Q: The target is an HPt domain-containing protein from Bacteroidota.

Target sequence: MKPARNYNLDYLDELSGGDESFKTEMIRHFIGNSPIVLANLRGFLEDEEWKKFRDEIHKFTPNLNMMGISEIIPVANELERLSEKVIEVDRIPDLYSGFEQHVRMALAELVSDFS

Starting minibinder: MLELIKKVLKGIQKNPGKPKKRKKMKYDLVQVGYYAVKDNLDNADDDDDDADNLKEKAKLFKKLLKAIKKDPDDLEEIFKIIRAIMRVVKRMEQ

Modelled complex:
């Protein structure tokens, strides 16, 4: 029995058909790449580079979906929408703070569970 | 990685589920791979020996996504594109 987690590998398991090598590779890719993505997003936010911010969120969302980090997907979609249209940008810092916090919690859990 | 993606695509094709689900699974798999290649390309210097190969690899992954979107069961077209990607990867390893 596992503690409650901010990630869910059911989809990855179904997709992999039980192939442990593929599952491991995808998990390690997420663990290695996510901190870089988060640093890039913070930089783009601070520099008000909304197109780059939007593109980075867009590229990251499939990885979140693959790891079953489902609770934060609506926030990722809203961040993408605001940055793509460059509207209500004063909401982005708080939304991103919550997004980053949630992703870092899932990341820490994945590192602990698969290190 | 590409050999693992090829193996998983074959497994998804054998899944008795609905065609729409197989399409989604194949697309999701390839999309993650596509953006991994895009990240490598965005970080490459213009004078990097592999820059042209990375551009071709990214274009082929995008072509693969379009092929899956058009007809996820057209295995001849899908694997033709995968073989093209494998040739690019092999060139980069030499």
């Amino acid at each position: 029995m596992k503690p409650a987690r901010n990630y869910n590998l059911d989809y990855l398991d179904e997709l992999s058909g039980g192939d442990e090598s593929f599952k491991t590779e995808m998990i390690r890719h997420f663990i290695g790449n996510s901190p870089i993505v988060l640093a890039n997003l913070r930089g783009f936010l601070e520099d008000e580079e909304w197109k780059k911010f939007r593109d980075e969120i867009h590229k990251f969302t499939p990885n979140l979906n693959m790891m079953g980090i489902s609770e934060i997907i609506p926030v990722a979609n809203e961040l993408e929408r605001l940055s793509e249209k460059v509207i209500e940008v004063d909401r982005i810092p708080d939304l991103y703070s919550g997004f980053e916090q949630h992703v870092r919690m899932a990341l820490a859990e994945l590192v602990s569970d698969f290190s | 990685m590409l050999e693992l993606i090829k193996k998983v695509l074959k497994g998804i094709q054998k899944n008795p589920g609905k065609p729409k689900k197989r399409k989604k699974m194949k697309y999701d798999l390839v999309q993650v791979g596509y953006y991994a290649v895009k990240d490598n390309l965005d970080n490459a210097d213009d004078d990097d020996d592999d820059a042209d190969n990375l551009k071709e690899k990214a274009k082929l992954f995008k072509k693969l996504l379009k092929a899956i979107k058009k007809d996820p069961d057209d295995l001849e077209e899908i694997f033709k594109i995968i073989r093209a990607i494998m040739r690019v990867v092999k060139r980069m390893e030499q």

A: All structures and effects discussed here come from computation, not from experiment.

Q: The first mutant is K21R/L29A/V32I, all in binder helix 2. K21 forms a salt bridge with target E14, L29 rests on target L15 and F22, and V32 on target M26, P62 and M66. Positive, negative or null for affinity?

A: Strongly positive, the predictions say, so all three carry forward. R21 keeps the bridge and adds target Y11, I32 adds target N63, and A29 only grazes L15 and F22. Isoleucine may fill its largely hydrophobic site better, but the credit can't be divided.

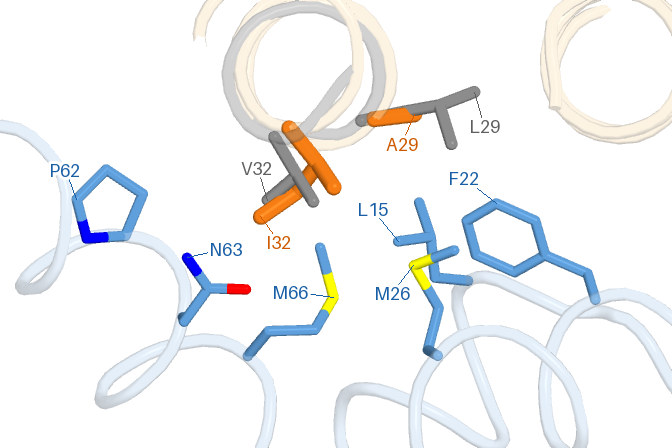
V32I and L29A near target L15, F22, M26, P62, N63 and M66, with old side chains gray, new ones orange and target residues blue. Here and below, any dashes link polar atoms that lie close in one sampled model; the text follows the consensus of the predictions, so the two can differ.

Q: In G17D/D28P/A51K, only D28 has a steady contact, hydrogen-bonding to target Y11. Is this an upgrade over the best design so far?

A: No, it's a steep predicted downgrade, with no reliable binding pose. Proline can't make that hydrogen bond and probably disrupts helix 2.

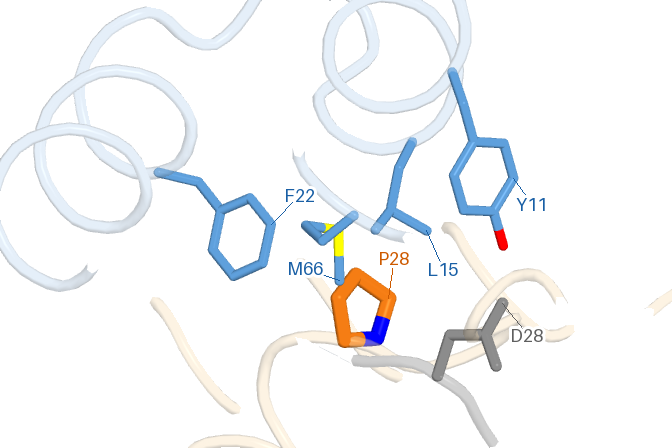
D28P laid onto the earlier pose, near target Y11, L15, F22 and M66.

Q: Take M25P/I32F/Y35D. Binder M25 lies against target Y11, E14 and L15, I32 occupies the site around target M66, and Y35 hydrogen-bonds to target H58 while touching K59 and P62. Should it be avoided?

A: Yes, predicted binding collapses and the placement becomes uncertain. Proline may break the helix, phenylalanine may be too bulky, and aspartate lacks tyrosine's broad packing surface.

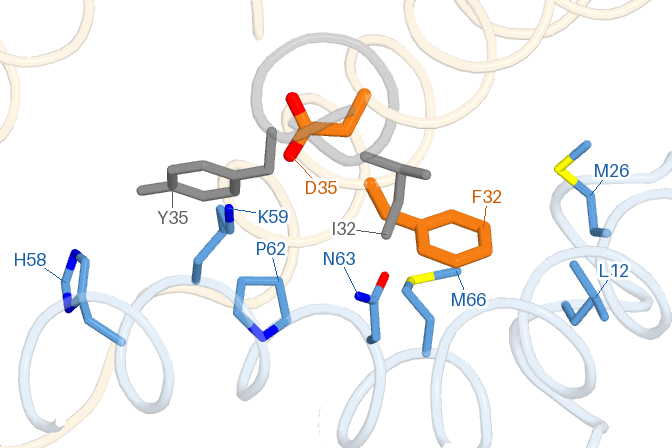
I32F and Y35D near target M26, H58, K59, P62 and M66.

Q: Neither binder K18, in a loop, nor K26, in helix 2, touches the target steadily. True or false: K18F/K26G makes a weaker binder.

A: True, far weaker in the model, which finds no convincing complex. Contacts don't explain it, though glycine's flexibility could loosen helix 2.

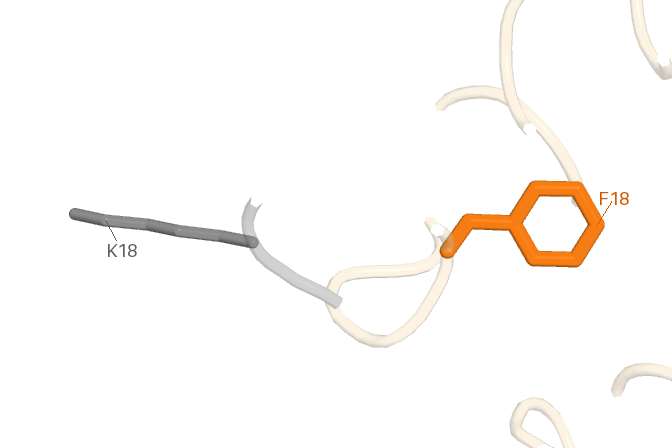
K18F laid onto the earlier pose, with no target residue close enough to draw.

Q: How does K7Q/K18F/K57M rate? K7, in binder helix 1, pairs with target D19, while the other two make no lasting contact.

A: Positive, most likely, and it becomes the best design so far. The pose shifts: Q7 lies against target S21, F22 and E25 and hydrogen-bonds to F22's backbone, while binder L4 gains a backbone hydrogen bond to E25 and touches target H29. F18 and M57 stay off the interface, so a reseated helix 1 is the plausible cause. Tolerance of K18F here also points to K26G in the previous mutant.

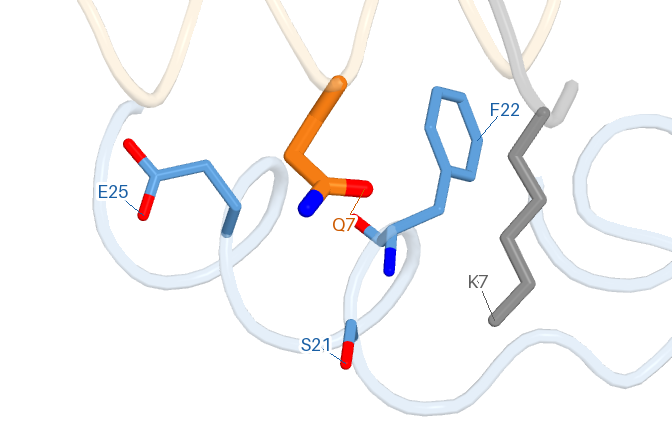
K7Q near target S21, F22 and E25, with the old binder laid onto the new pose.

Q: Binder D28 now hydrogen-bonds to target Y11 and N65, and I32 contacts target M26, P62, N63 and M66. Is D28N/I32T an upgrade?

A: No, it's computed to be much worse, without a dependable pose. Both substitutions roughly preserve shape, so chemistry probably matters: asparagine accepts hydrogen bonds less strongly than aspartate, and threonine puts a hydroxyl among greasy side chains.

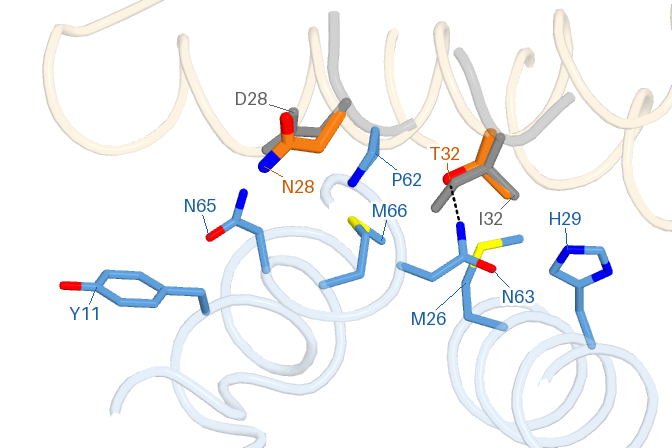
I32T and D28N near target Y11, M26, P62, N65 and M66.

Q: In binder helix 1, I5 has no steady partner and G11 just brushes target L15 and F22. Should I5V/G11V be avoided?

A: No, it boosts predicted binding, and both substitutions are kept. V11 packs against L15 and F22, apparently covering hydrophobic surface that glycine leaves open. V5 stays out of contact, making G11V the likelier contributor.

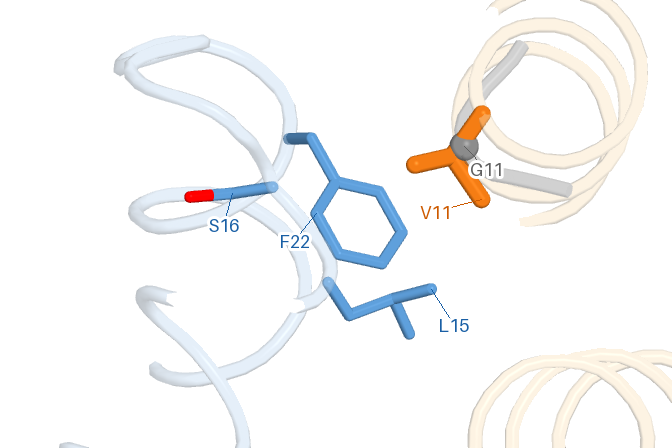
G11V near target L15, S16 and F22.

Q: I12A/D73N/I82A alters three binder residues outside the interface. True or false: it weakens binding.

A: False; predicted binding barely shifts, and the mutant isn't adopted. The new residues don't engage the target either. Binder K14 loses its bridge to target D19, and binder K26 its contact with target L15, suggesting neither is essential.

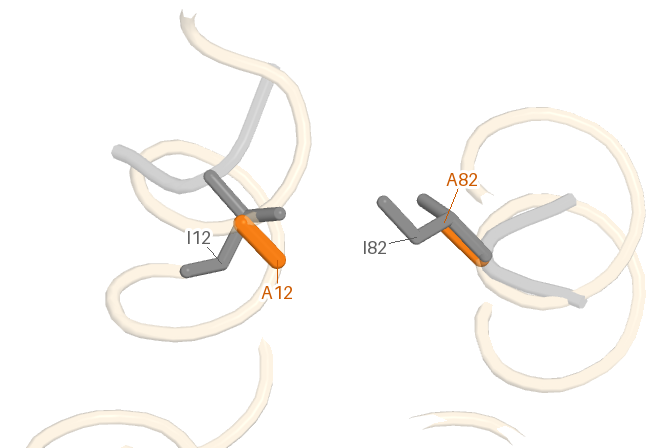
I12A and I82A, with no target residue close enough to draw.

Q: K14F/K26P/Q31D replaces those two lysines, plus binder Q31, which touches target P62. Positive, negative or null?

A: Very negative, most likely. F14 and P26 make no steady contacts, D31 still touches P62, and binder I32 loses target M26. Since the lysine contacts seem dispensable, proline distorting helix 2 is a reasonable suspect.

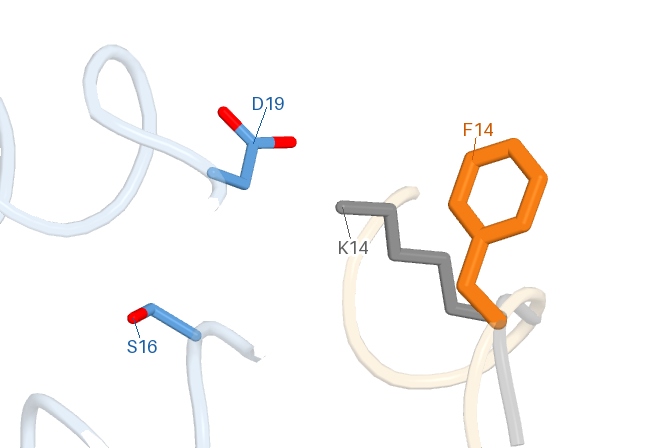
K14F near target S16 and D19.

Q: Is L4S/M25I/Q31L an upgrade? Binder L4 sits against target E25 and H29, M25 against target Y11, E14 and L15, and Q31 against target P62.

A: No, the model marks it far down and can't place it with confidence. Serine offers little packing surface, and branched isoleucine may not reach as flexible methionine does, but neither is tested alone.

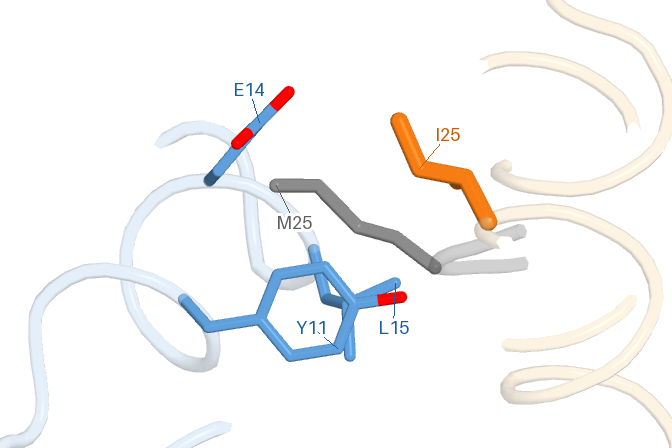
M25I near target Y11, E14 and L15.

Q: Consider L4Y/D28Y/Y35W. Binder L4 meets target E25 and H29, D28 bonds to target Y11 and N65, and Y35 leans on target K59. Should it be avoided?

A: Yes, expected binding plunges, and no trustworthy pose emerges. Three larger side chains may crowd the interface.

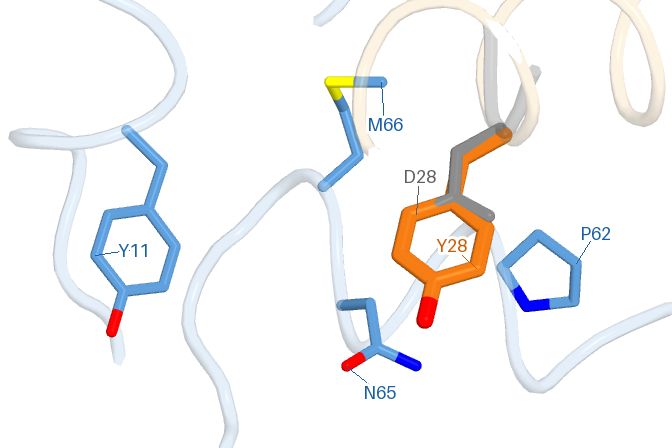
D28Y near target Y11, P62, N65 and M66.

Q: L4Y/D28Y makes the same two replacements but leaves Y35 alone. True or false: it is weaker than the best design so far.

A: True, it's also predicted to be much weaker, though a pose does form. Y4 keeps leucine's contacts and adds target M26. Y28 touches target P62 and N65 but loses both hydrogen bonds, and binder M25 comes off target E14 and L15. That suggests position 28 is the main problem.

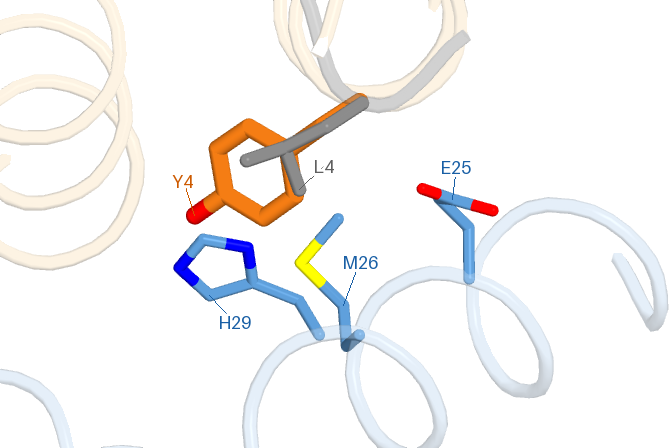
L4Y near target E25, M26 and H29.

Q: Rate R21E/D28S. Binder R21 bridges to target E14, and D28 holds target Y11 and N65.

A: Sharply negative, by prediction. E21 loses contact, plausibly repelled by E14. S28 touches only target P62, probably being too short for aspartate's hydrogen bonds, and binder M25 again leaves E14 and L15.

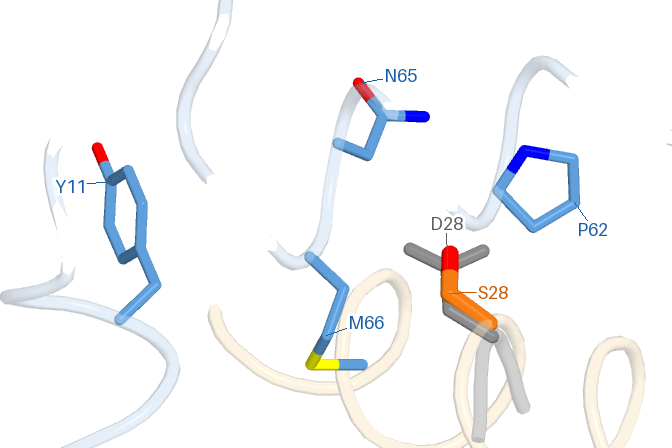
D28S near target Y11, P62, N65 and M66.

Q: Binder K24 skims target Y11 and N65, Q31 touches target P62, and Y35 touches target K59. Is K24R/Q31F/Y35I an upgrade?

A: No, it's a predicted downgrade, though a less drastic one. R24 remains marginal, I35 keeps K59, and F31 touches both K59 and P62. Binder D28 loses its hydrogen bond to N65, which may outweigh the added packing.

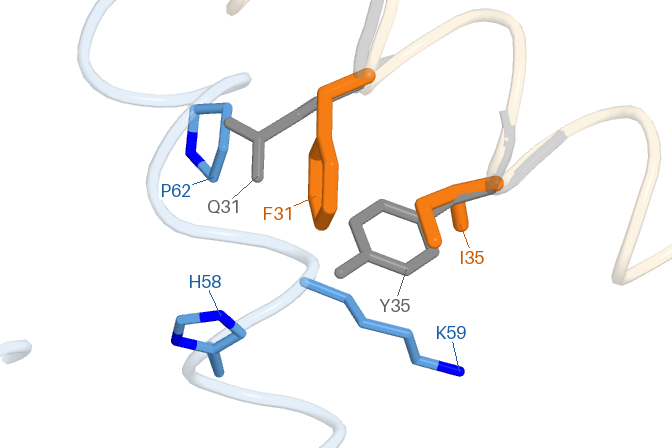
Q31F and Y35I near target H58, K59 and P62.

Q: Should K26M/Y35M/D39M be avoided? Binder K26 contacts target L15, while Y35 packs against target K59 and D39 forms a salt bridge with it.

A: Yes, modelled binding drops heavily. The methionines at 26 and 35 keep those contacts, but M39 merely grazes target N33. Losing the charge pair with K59 is the most visible explanation.

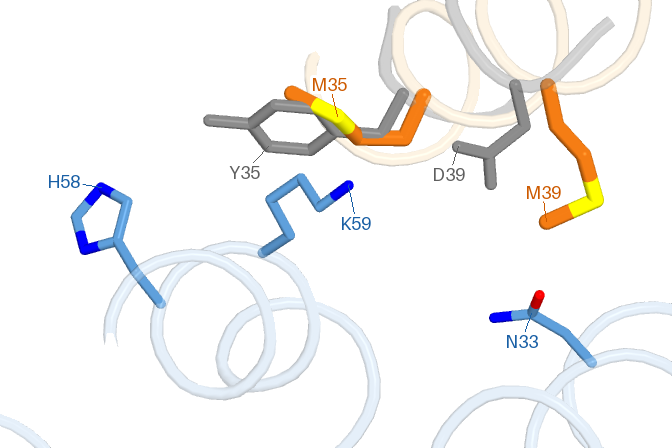
Y35M and D39M near target N33, H58 and K59.

Q: Binder L4 rests on target E25 and H29, K14 pairs with target D19, and Y35 touches target K59. True or false: L4K/K14E/Y35H makes a weaker binder.

A: True, it's predicted to be far weaker, with no credible pose. Glutamate may repel D19, and lysine and histidine may pack less well than the residues they replace.

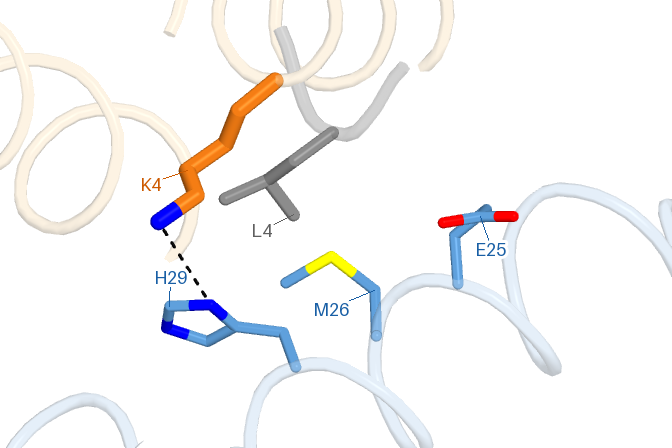
L4K near target E25, M26 and H29.

Q: Which design is best overall?

A: The one combining K21R/L29A/V32I, K7Q/K18F/K57M and I5V/G11V. It has a confident modelled interface and is predicted to bind far better than the start.

Final sequence: MLELVKQVLKVIQKNPGFPKRRKKMKYDAVQIGYYAVKDNLDNADDDDDDADNLKEMAKLFKKLLKAIKKDPDDLEEIFKIIRAIMRVVKRMEQ

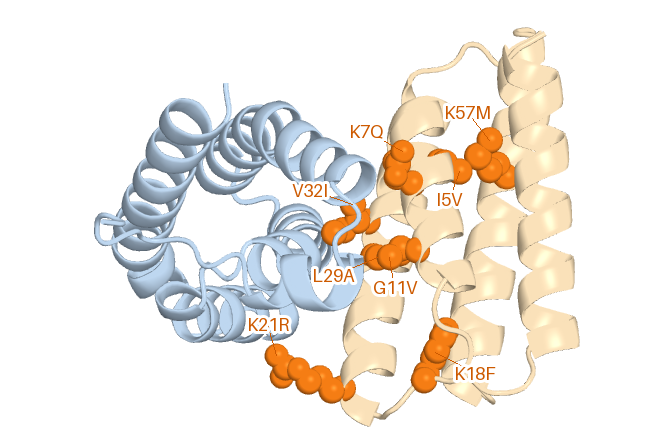
The final complex, with the target pale blue, the binder pale orange and side chains that differ from the start as orange spheres.

Q: What does this target want from a binder?

A: The predictions favor medium-sized hydrophobic side chains at the center: binder I32 against target M26, P62 and M66, V11 against target L15 and F22, and M25 against target Y11 and L15. Helix 1 also uses L4 at target E25 and H29, and Q7 at the backbone of target F22.

Around these, they favor complementary polar groups: binder D28 for target Y11 and N65, R21 for target E14, and D39, supported by Y35, for target K59.

They disfavor proline or glycine within helix 2, acidic residues facing target E14 or D19, and polar or aromatic residues at binder position 32. Every mutant replacing D28 or Y35 also fares worse. Because substitutions always come in groups, each single-position preference remains an inference.